# Shaping a nanobody against an acyl carrier protein

The target is an acyl carrier protein from Micromonosporaceae.

Target sequence: MSQLTIADLAELLRSTTGSGERVTDYGAFAQTEFAELGYDSLALLEAASRLQREHGVTLSDLEISELHTPGELLALVQSRTVGAA

Starting nanobody, numbered sequentially along the chain: QVQLVESGGGSVQAGGSLRLSCAASGQLSSSASFGWFRQAPGKEREGVAALFTKFNIPYYADSVKGRFTVSLDNAKNTVYLQMNSLKPEDTALYYCAALNKAPYDPLAPSSYDYWGQGTQVTVSA

Structure prediction before any mutation:
């Protein structure tokens, strides 16, 4: 399994909430708070559940509560996935 | 605003070690990230190492893995780059960079908002 990218994470979040809007600026997306992107705690919990099931990444409740931006989520996920390395 | 002051540069023989320090001051969030970058004469600035402090996640360029270690002293707001087994090709001006969020691309210069003035590292053969 190749390492998750910001684009992979954007699609996972979008599919979890049913949003139809695609990200066109991944830099801005990664730095924008979840609340400003329209993702609430339920969306984050569902995304965490999918990450566990589909990629074997486990996030604690404390870690989820500390996540503010997609960039933070990506950093945490990549640190816990066994990438191609 | 965030201000960054690098120190610890100098001249060493190949195989030697140096520790660079980056003292950070100003408005740093608990989600801050730090990057170490270098620029050799006639080359583009390149990422060397980075640290996302919130979850203590380090990143390294392939050319320095196993030789360099990035770390943070929270009490002093100081990020370190321990450079071991130095090679002449490590000769460069080393910059500390910071961002008050997790970087989208931790080793890309464009990810970082704040920059130090740089400290010179020279490794002789």
């Amino acid at each position: 399994m190749s390492q998750l990218t910001i684009a992979d994470l954007a699609e996972l979040l979008r599919s979890t909430t049913g949003s139809g809007e695609r990200v066109t600026d991944y830099g801005a997306f990664a730095q924008t708070e979840f609340a400003e992107l329209g993702y609430d705690s339920l969306a984050l919990l569902e995304a965490a559940s999918r990450l566990q099931r589909e990629h074997g990444v486990t996030l604690s409740d404390l870690e989820i509560s500390e996540l503010h931006t997609p960039g933070e989520l990506l950093a945490l996920v990549q640190s816990r996935t066994v990438g191609a390395a | 605003q965030v201000q960054l002051v690098e120190s610890g540069g100098g001249s060493v023989q190949a195989g030697g070690s140096l520790r660079l320090s980056c003292a950070a001051s100003g408005q740093l969030s608990s989600s801050a990230s730090f990057g170490w970058f270098r620029q050799a004469p006639g080359k583009e600035r390149e990422g060397v190492a980075a640290l996302f402090t919130k979850f203590n996640i380090p990143y390294y360029a392939d050319s320095v893995k196993g030789r360099f270690t990035v770390s943070l002293d929270n009490a002093k707001n100081t990020v370190y780059l321990q450079m071991n087994s130095l090679k002449p090709e490590d000769t460069a001006l080393y910059y500390c960079a910071a961002l008050n969020k997790a970087p989208y691309d931790p080793l890309a210069p464009s990810s970082y908002d704040y920059w130090g003035q740089g400290t010179q590292v020279t490794v002789s053969a």

Every structure and change in binding described here is a computed prediction, not a measurement.

## CDR2 and CDR3 against the target helices

The binder's Phe52, in CDR2, rests against target Glu72 and Ala75. What consequence does p.Phe52Gln have for binding?

Result: Predicted binding becomes weaker, and the starting design remains the running best. The mutant cannot be placed reliably on the target, perhaps because a flexible amide lacks the ring's broad packing face.

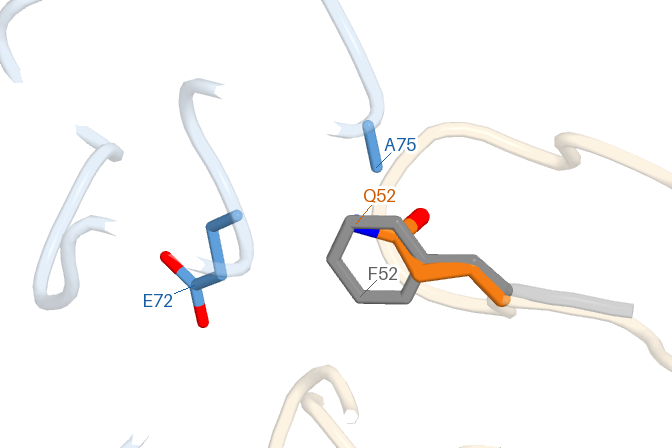
Replacement p.Phe52Gln, with the old side chain in gray, the new one in orange, and target Glu72 and Ala75 in blue. These views use one predicted model apiece and draw its polar contacts as dashes; only those that persist from model to model count as bonds in the text.

The binder's Tyr59 grazes target Ala75, while its Lys101, in CDR3, lies against target Gln31 and hydrogen-bonds to that residue's backbone. Does p.Tyr59Leu/p.Lys101Ala compromise binding?

Result: It doesn't; predicted binding strengthens, and both replacements are kept. Leu59 meets target Gln78, Ala101 still touches Gln31 without the hydrogen bond, and binder Phe55 gains contact with target Glu66. Better packing may be responsible, though this mutant cannot say which replacement matters.

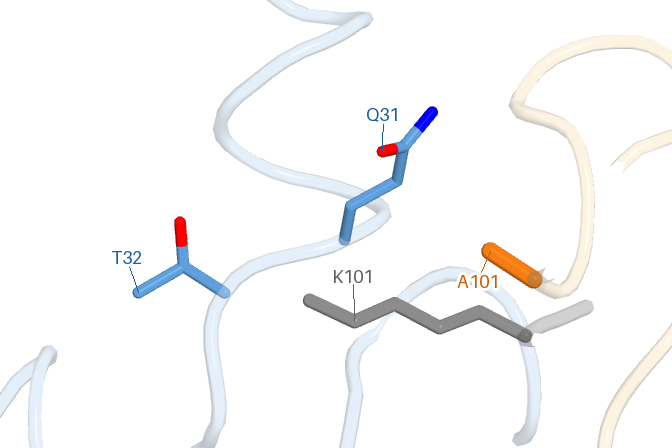
Replacement p.Lys101Ala beside target Gln31 and Thr32.

The binder's Phe55 sits against target Glu66, Leu67 and Leu76, and its Tyr104 against target Ile6 and Gly27. If p.Phe55Leu/p.Tyr104Glu were built, would it beat the running best?

Result: Probably not; it is predicted to fall far short and is dropped. No dependable binding arrangement emerges. Two rings vanish and a charge arrives at once, so neither replacement can be singled out.

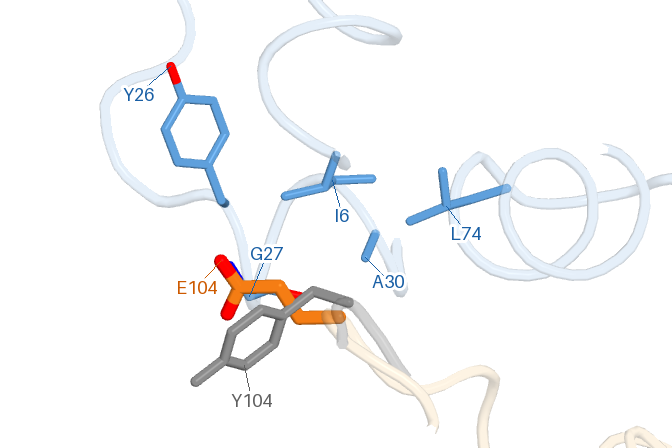
Replacement p.Tyr104Glu among target Ile6, Tyr26, Gly27, Ala30 and Leu74.

Now take binder Tyr104 alone, still against target Ile6 and Gly27. Does p.Tyr104Val weaken or strengthen the grip?

Result: It greatly weakens the modelled grip, so the running best stands. There is no trustworthy complex whose contacts could explain this. Valine branches close to the backbone and has no polar group, either of which might suit this spot poorly.

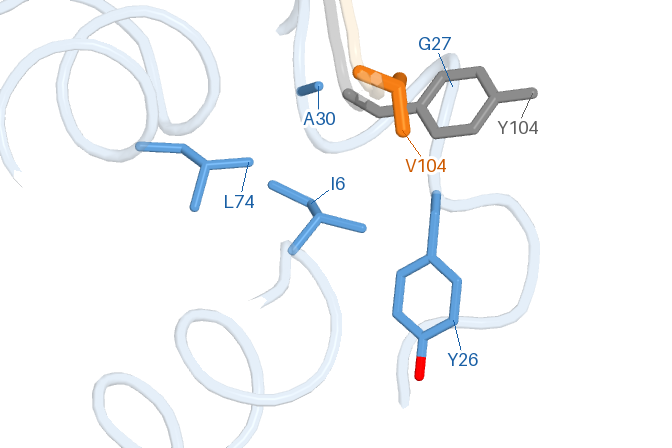
Replacement p.Tyr104Val among target Ile6, Tyr26, Gly27, Ala30 and Leu74.

## Around target Glu72 and along its helix

The binder's Ser31, in CDR1, only brushes target Glu72. Is p.Ser31Arg an improvement or a regression?

Result: A predicted improvement, and the new running best. Arg31 forms a salt bridge with target Glu72, lies against target His68, and hydrogen-bonds to both His68 and the backbone of target Glu66. Binder Lys54 gives up its own bonds to Glu72 and that backbone. Arginine's long reach and several hydrogen-bond donors probably serve this acidic patch more fully.

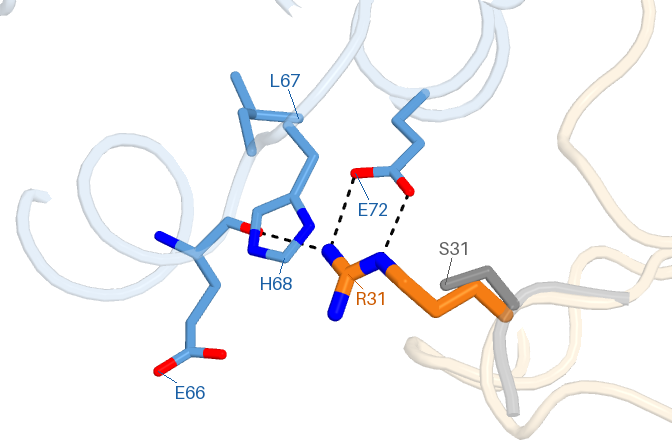
Replacement p.Ser31Arg beside target Glu66, Leu67, His68 and Glu72.

The binder's Leu59 leans on target Gln78. Does the reversion p.Leu59Tyr lose affinity?

Result: Yes, much of the predicted affinity is lost, and leucine stays. Tyr59 merely skims target Ala75. Binder Arg31 and Phe55 lose contacts with target Glu66, while binder Lys54 recovers its earlier bonds. This isolates a benefit of Leu59, whose smaller side chain may let the nanobody sit better along the helix.

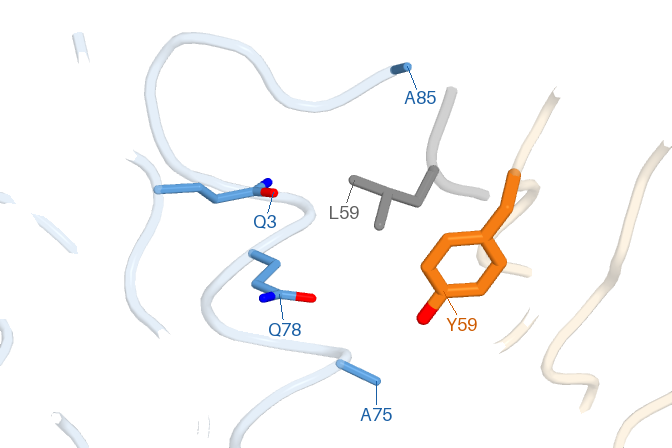
Replacement p.Leu59Tyr near target Ala75 and Gln78.

The binder's Arg31 engages target Glu66, His68 and Glu72, whereas its Asp105 scarcely reaches target Leu74. What does p.Arg31Ser/p.Asp105Met do to binding?

Result: Computed binding becomes far weaker, with no reliable placement, and neither replacement is kept. Losing arginine's bonds probably hurts. Yet earlier designs dock with Ser31, so the methionine may contribute too.

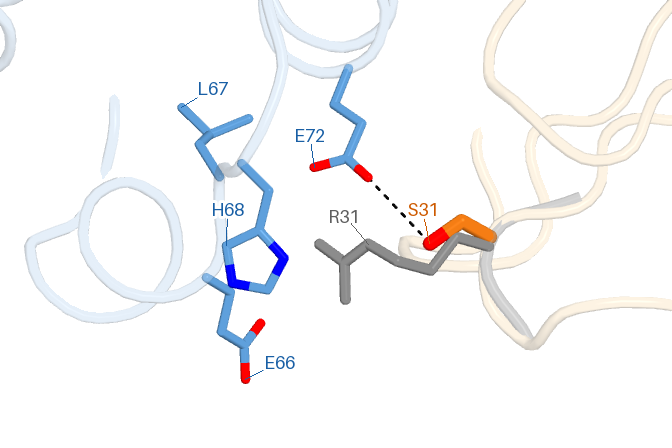
Replacement p.Arg31Ser beside target Glu66, Leu67, His68 and Glu72.

The binder's Phe52 covers target Glu72 and Ala75, and its Tyr104 now touches target Ile6, Tyr26 and Gly27. Does p.Phe52Arg/p.Tyr104Lys compromise binding?

Result: Yes, predicted binding is severely compromised, and the pair is discarded. The mutant finds no convincing fit. Trading two rings for flexible, positive side chains may disrupt packing at either site or both.

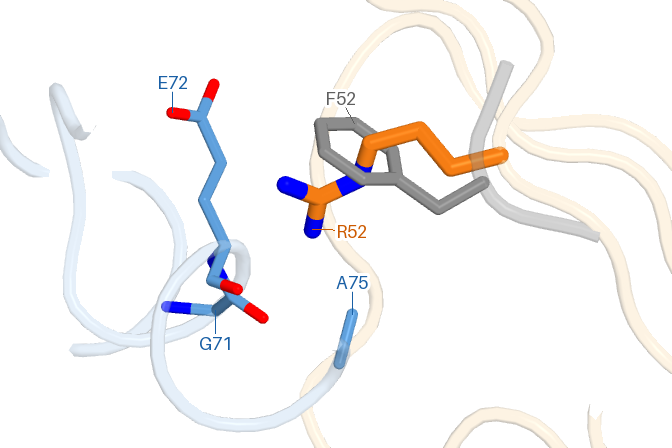
Replacement p.Phe52Arg, with the mutant laid onto the earlier design's pose, near target Gly71, Glu72 and Ala75.

Alongside binder Phe52 on target Glu72 and Ala75, binder Ala102 nestles against target Gly71 and Glu72. Would p.Phe52Leu/p.Ala102Ser, once built, beat the running best?

Result: Probably not; it falls far behind in the prediction and is set aside. Its position on the target is uncertain. Leucine lacks the flat ring and serine brings a hydroxyl into a close contact, so either could be costly.

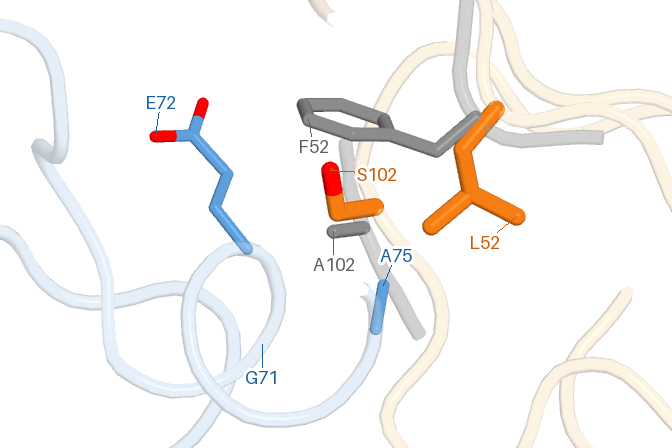
Replacements p.Phe52Leu/p.Ala102Ser near target Gly71, Glu72 and Ala75.

Suppose only binder Phe52 changes, at its contact with target Glu72 and Ala75. Does p.Phe52Arg weaken or strengthen the grip?

Result: It sharply weakens the expected grip, again without a credible complex, and Phe52 stays. A nearby glutamate does not guarantee a useful salt bridge. As the glutamine mutant also suggests, this site seems to need a nonpolar face against the helix.

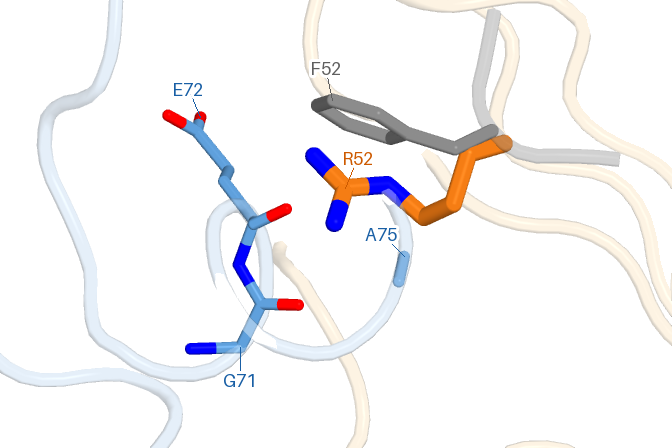
Replacement p.Phe52Arg near target Gly71, Glu72 and Ala75.

## The patches at target Gly27, Ser79 and Gln31

The binder's Tyr104 lies on target Ile6, Tyr26 and Gly27. For binding, is p.Tyr104Asp an improvement or a regression?

Result: A computed improvement, and Asp104 is carried forward. It touches the same target residues, so the contacts do not explain the gain. A short polar side chain may suit the local backbone in a way valine does not. The ring is evidently dispensable, and the glutamate mutant is no clean comparison because it also changes binder Phe55.

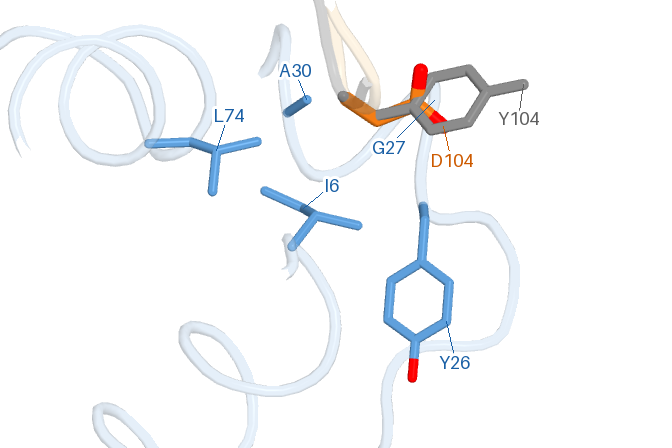
Replacement p.Tyr104Asp among target Ile6, Tyr26, Gly27, Ala30 and Leu74.

The binder's Ile57, in CDR2, contacts target Ala75 and Leu76. Does p.Ile57Val lose affinity?

Result: No, it gains predicted affinity and becomes the running best. Val57 keeps those contacts and adds target Ser79, while binder Leu99 eases off target Gln31. Trimming one carbon may let CDR2 settle closer to the helix.

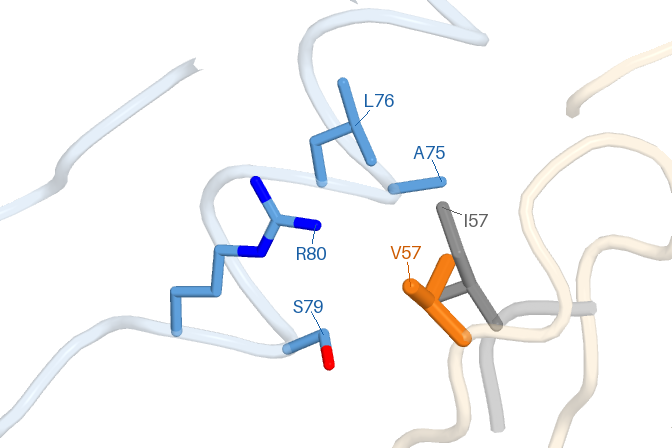
Replacement p.Ile57Val beside target Ala75, Leu76, Ser79 and Arg80.

The binder's Leu99, in CDR3, now makes only glancing contact with target Gln31. What consequence does p.Leu99Val have?

Result: Essentially none; predicted binding is about the same, and Leu99 is retained. Valine makes no lasting contact with the target, suggesting that there is little here to lose.

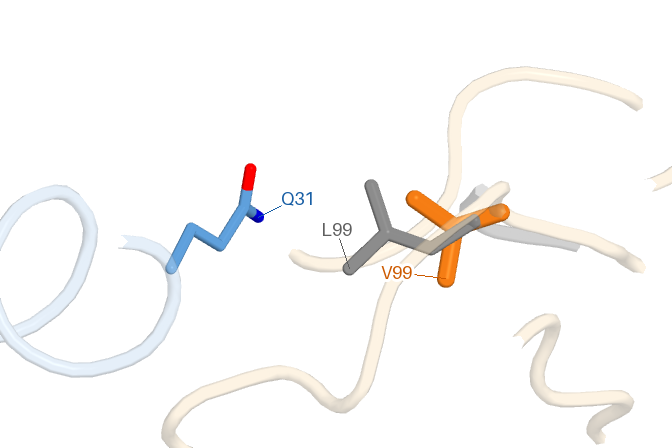
Replacement p.Leu99Val near target Gln31.

## Around target Gly71 and the neighbouring loop

The binder's Pro58 grazes target Ser79, and its Pro106 lightly touches target Leu74 and Gln78. Does p.Pro58Gln/p.Pro106Tyr compromise binding?

Result: It doesn't; modelled binding strengthens, and both replacements join the running best. Gln58 still only grazes Ser79, but Tyr106 lies across target Leu74 and Ala75 and hydrogen-bonds to the backbone of target Gly71. Binder Arg31 adds packing against target Glu72, and binder Leu59 against Ser79, while binder Val57 leaves target Leu76 and Ser79. The new ring is a plausible source of the gain, though the replacements are not tested separately.

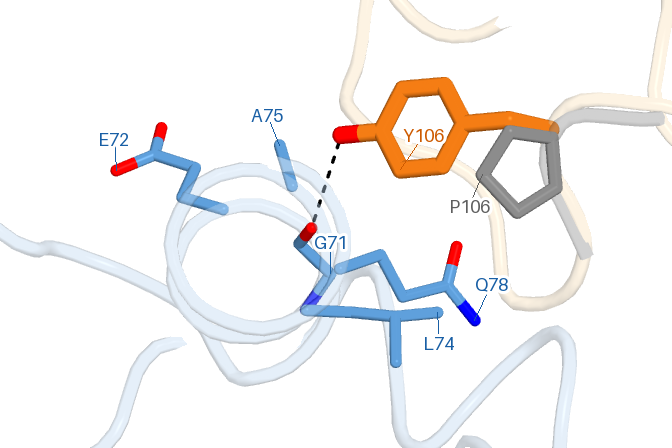
Replacement p.Pro106Tyr near target Gly71, Leu74, Ala75 and Gln78.

The binder's Arg31 holds target Glu66, His68 and Glu72, and its Tyr106 meets target Gly71, Leu74 and Ala75. If built, would p.Arg31Lys/p.Tyr106Lys beat the running best?

Result: Probably not; it is predicted to bind far more weakly and is dropped. Lys31 hardly reaches His68 or Glu72. Lys106 keeps Ala75 and hydrogen-bonds to target Gln78, but loses Gly71 and Leu74. Binder Lys54 regains its bonds, yet binder Phe55 loses target Glu63, and binder Leu59 loses target Gln78 and Ser79. Positive charge alone apparently cannot reproduce arginine's network, although either replacement may drive the loss.

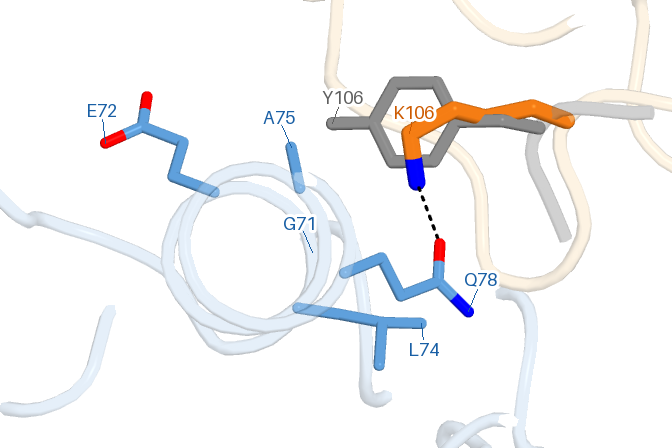
Replacement p.Tyr106Lys near target Gly71, Leu74, Ala75 and Gln78.

The binder's Tyr106 combines packing against target Leu74 and Ala75 with a hydrogen bond to target Gly71. Does removing its hydroxyl through p.Tyr106Phe weaken or strengthen the grip?

Result: Neither; the predicted grip is essentially unchanged, and tyrosine stays. Phe106 keeps the packing without the bond, so the ring probably matters more than the hydroxyl. Binder Arg31 loses its hydrogen bonds to target Glu66 and His68 and its packing on target Glu72, perhaps offset by binder Lys54 bonding again to Glu66 and Glu72.

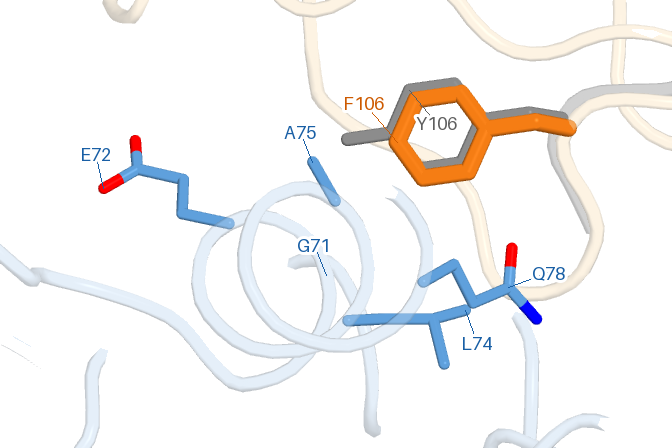
Replacement p.Tyr106Phe near target Gly71, Leu74, Ala75 and Gln78.

The binder's Ala102 sits against target Gly71 and Glu72. Is p.Ala102Tyr an improvement or a regression?

Result: A large predicted regression, so alanine remains. No well-defined complex emerges. A space that accepts a methyl group probably has no room for a phenol ring.

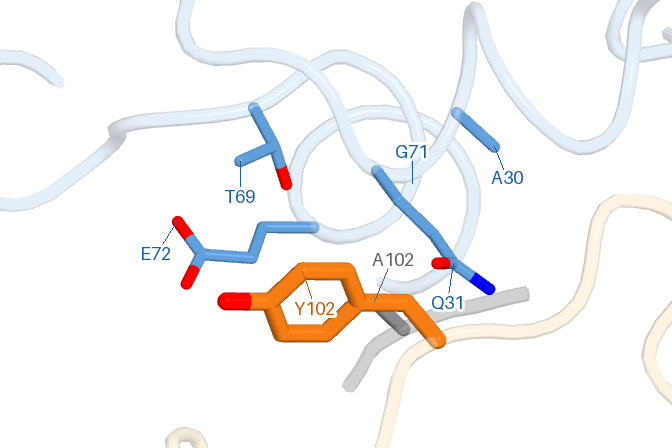
Replacement p.Ala102Tyr among target Ala30, Gln31, Thr69, Gly71 and Glu72.

The binder's Arg31 links the backbone of target Glu66 with target His68 and Glu72. Does p.Arg31Gly lose affinity?

Result: Yes, predicted affinity is lost, and arginine is kept. Gly31 makes no stable contact with the target. Binder Lys54 returns to Glu72 and the Glu66 backbone, but seemingly cannot make up for the missing side chain.

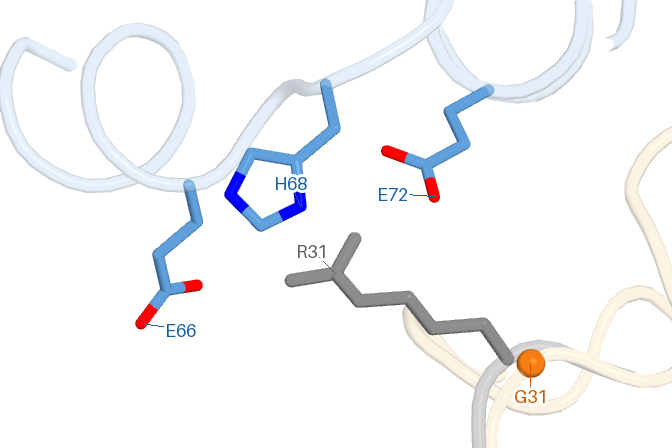
Replacement p.Arg31Gly beside target Glu66, His68 and Glu72.

## The interface as a whole

The overall best design is p.Ser31Arg/p.Ile57Val/p.Pro58Gln/p.Tyr59Leu/p.Lys101Ala/p.Tyr104Asp/p.Pro106Tyr. It is predicted to bind far better than the starting nanobody, and its interface is modelled with confidence.

Final sequence: QVQLVESGGGSVQAGGSLRLSCAASGQLSSRASFGWFRQAPGKEREGVAALFTKFNVQLYADSVKGRFTVSLDNAKNTVYLQMNSLKPEDTALYYCAALNAAPDDYLAPSSYDYWGQGTQVTVSA

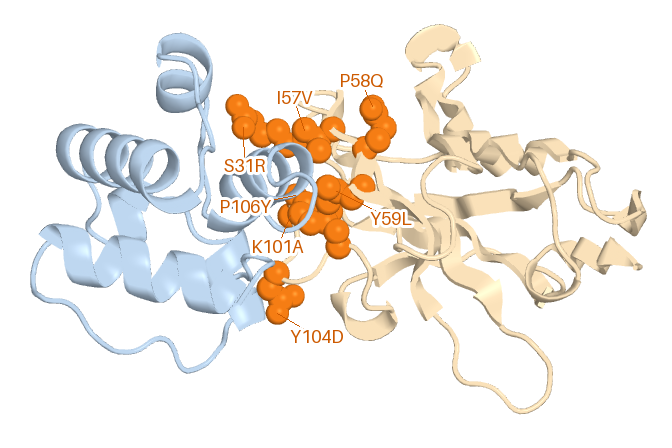
The final complex, with the target in pale blue, the binder in pale orange, and side chains that differ from the start as orange spheres.

What, then, does this target want from a binder? The predictions favor well-fitted nonpolar packing along the target helix from Gly71 to Ser79. On the binder, that means phenylalanine at 52, an aromatic ring at 106, valine at 57, leucine at 59 and a small alanine at 102. Binder Phe55 extends the packing to target Glu63, Glu66, Leu67 and Leu76, although its own contribution is never isolated, nor are those of binder Gln58 and Ala101.

The predictions also favor two specific charged residues on the binder: arginine at 31, reaching target Glu72, His68 and the Glu66 backbone, and aspartate at 104, against target Ile6, Tyr26 and Gly27.

They disfavor glutamine or arginine at binder position 52, tyrosine at 59 or 102, valine at 104 and glycine at 31. Even beside the same target glutamate, arginine is predicted to help from one position and harm from another, so shape and placement appear to count as much as charge.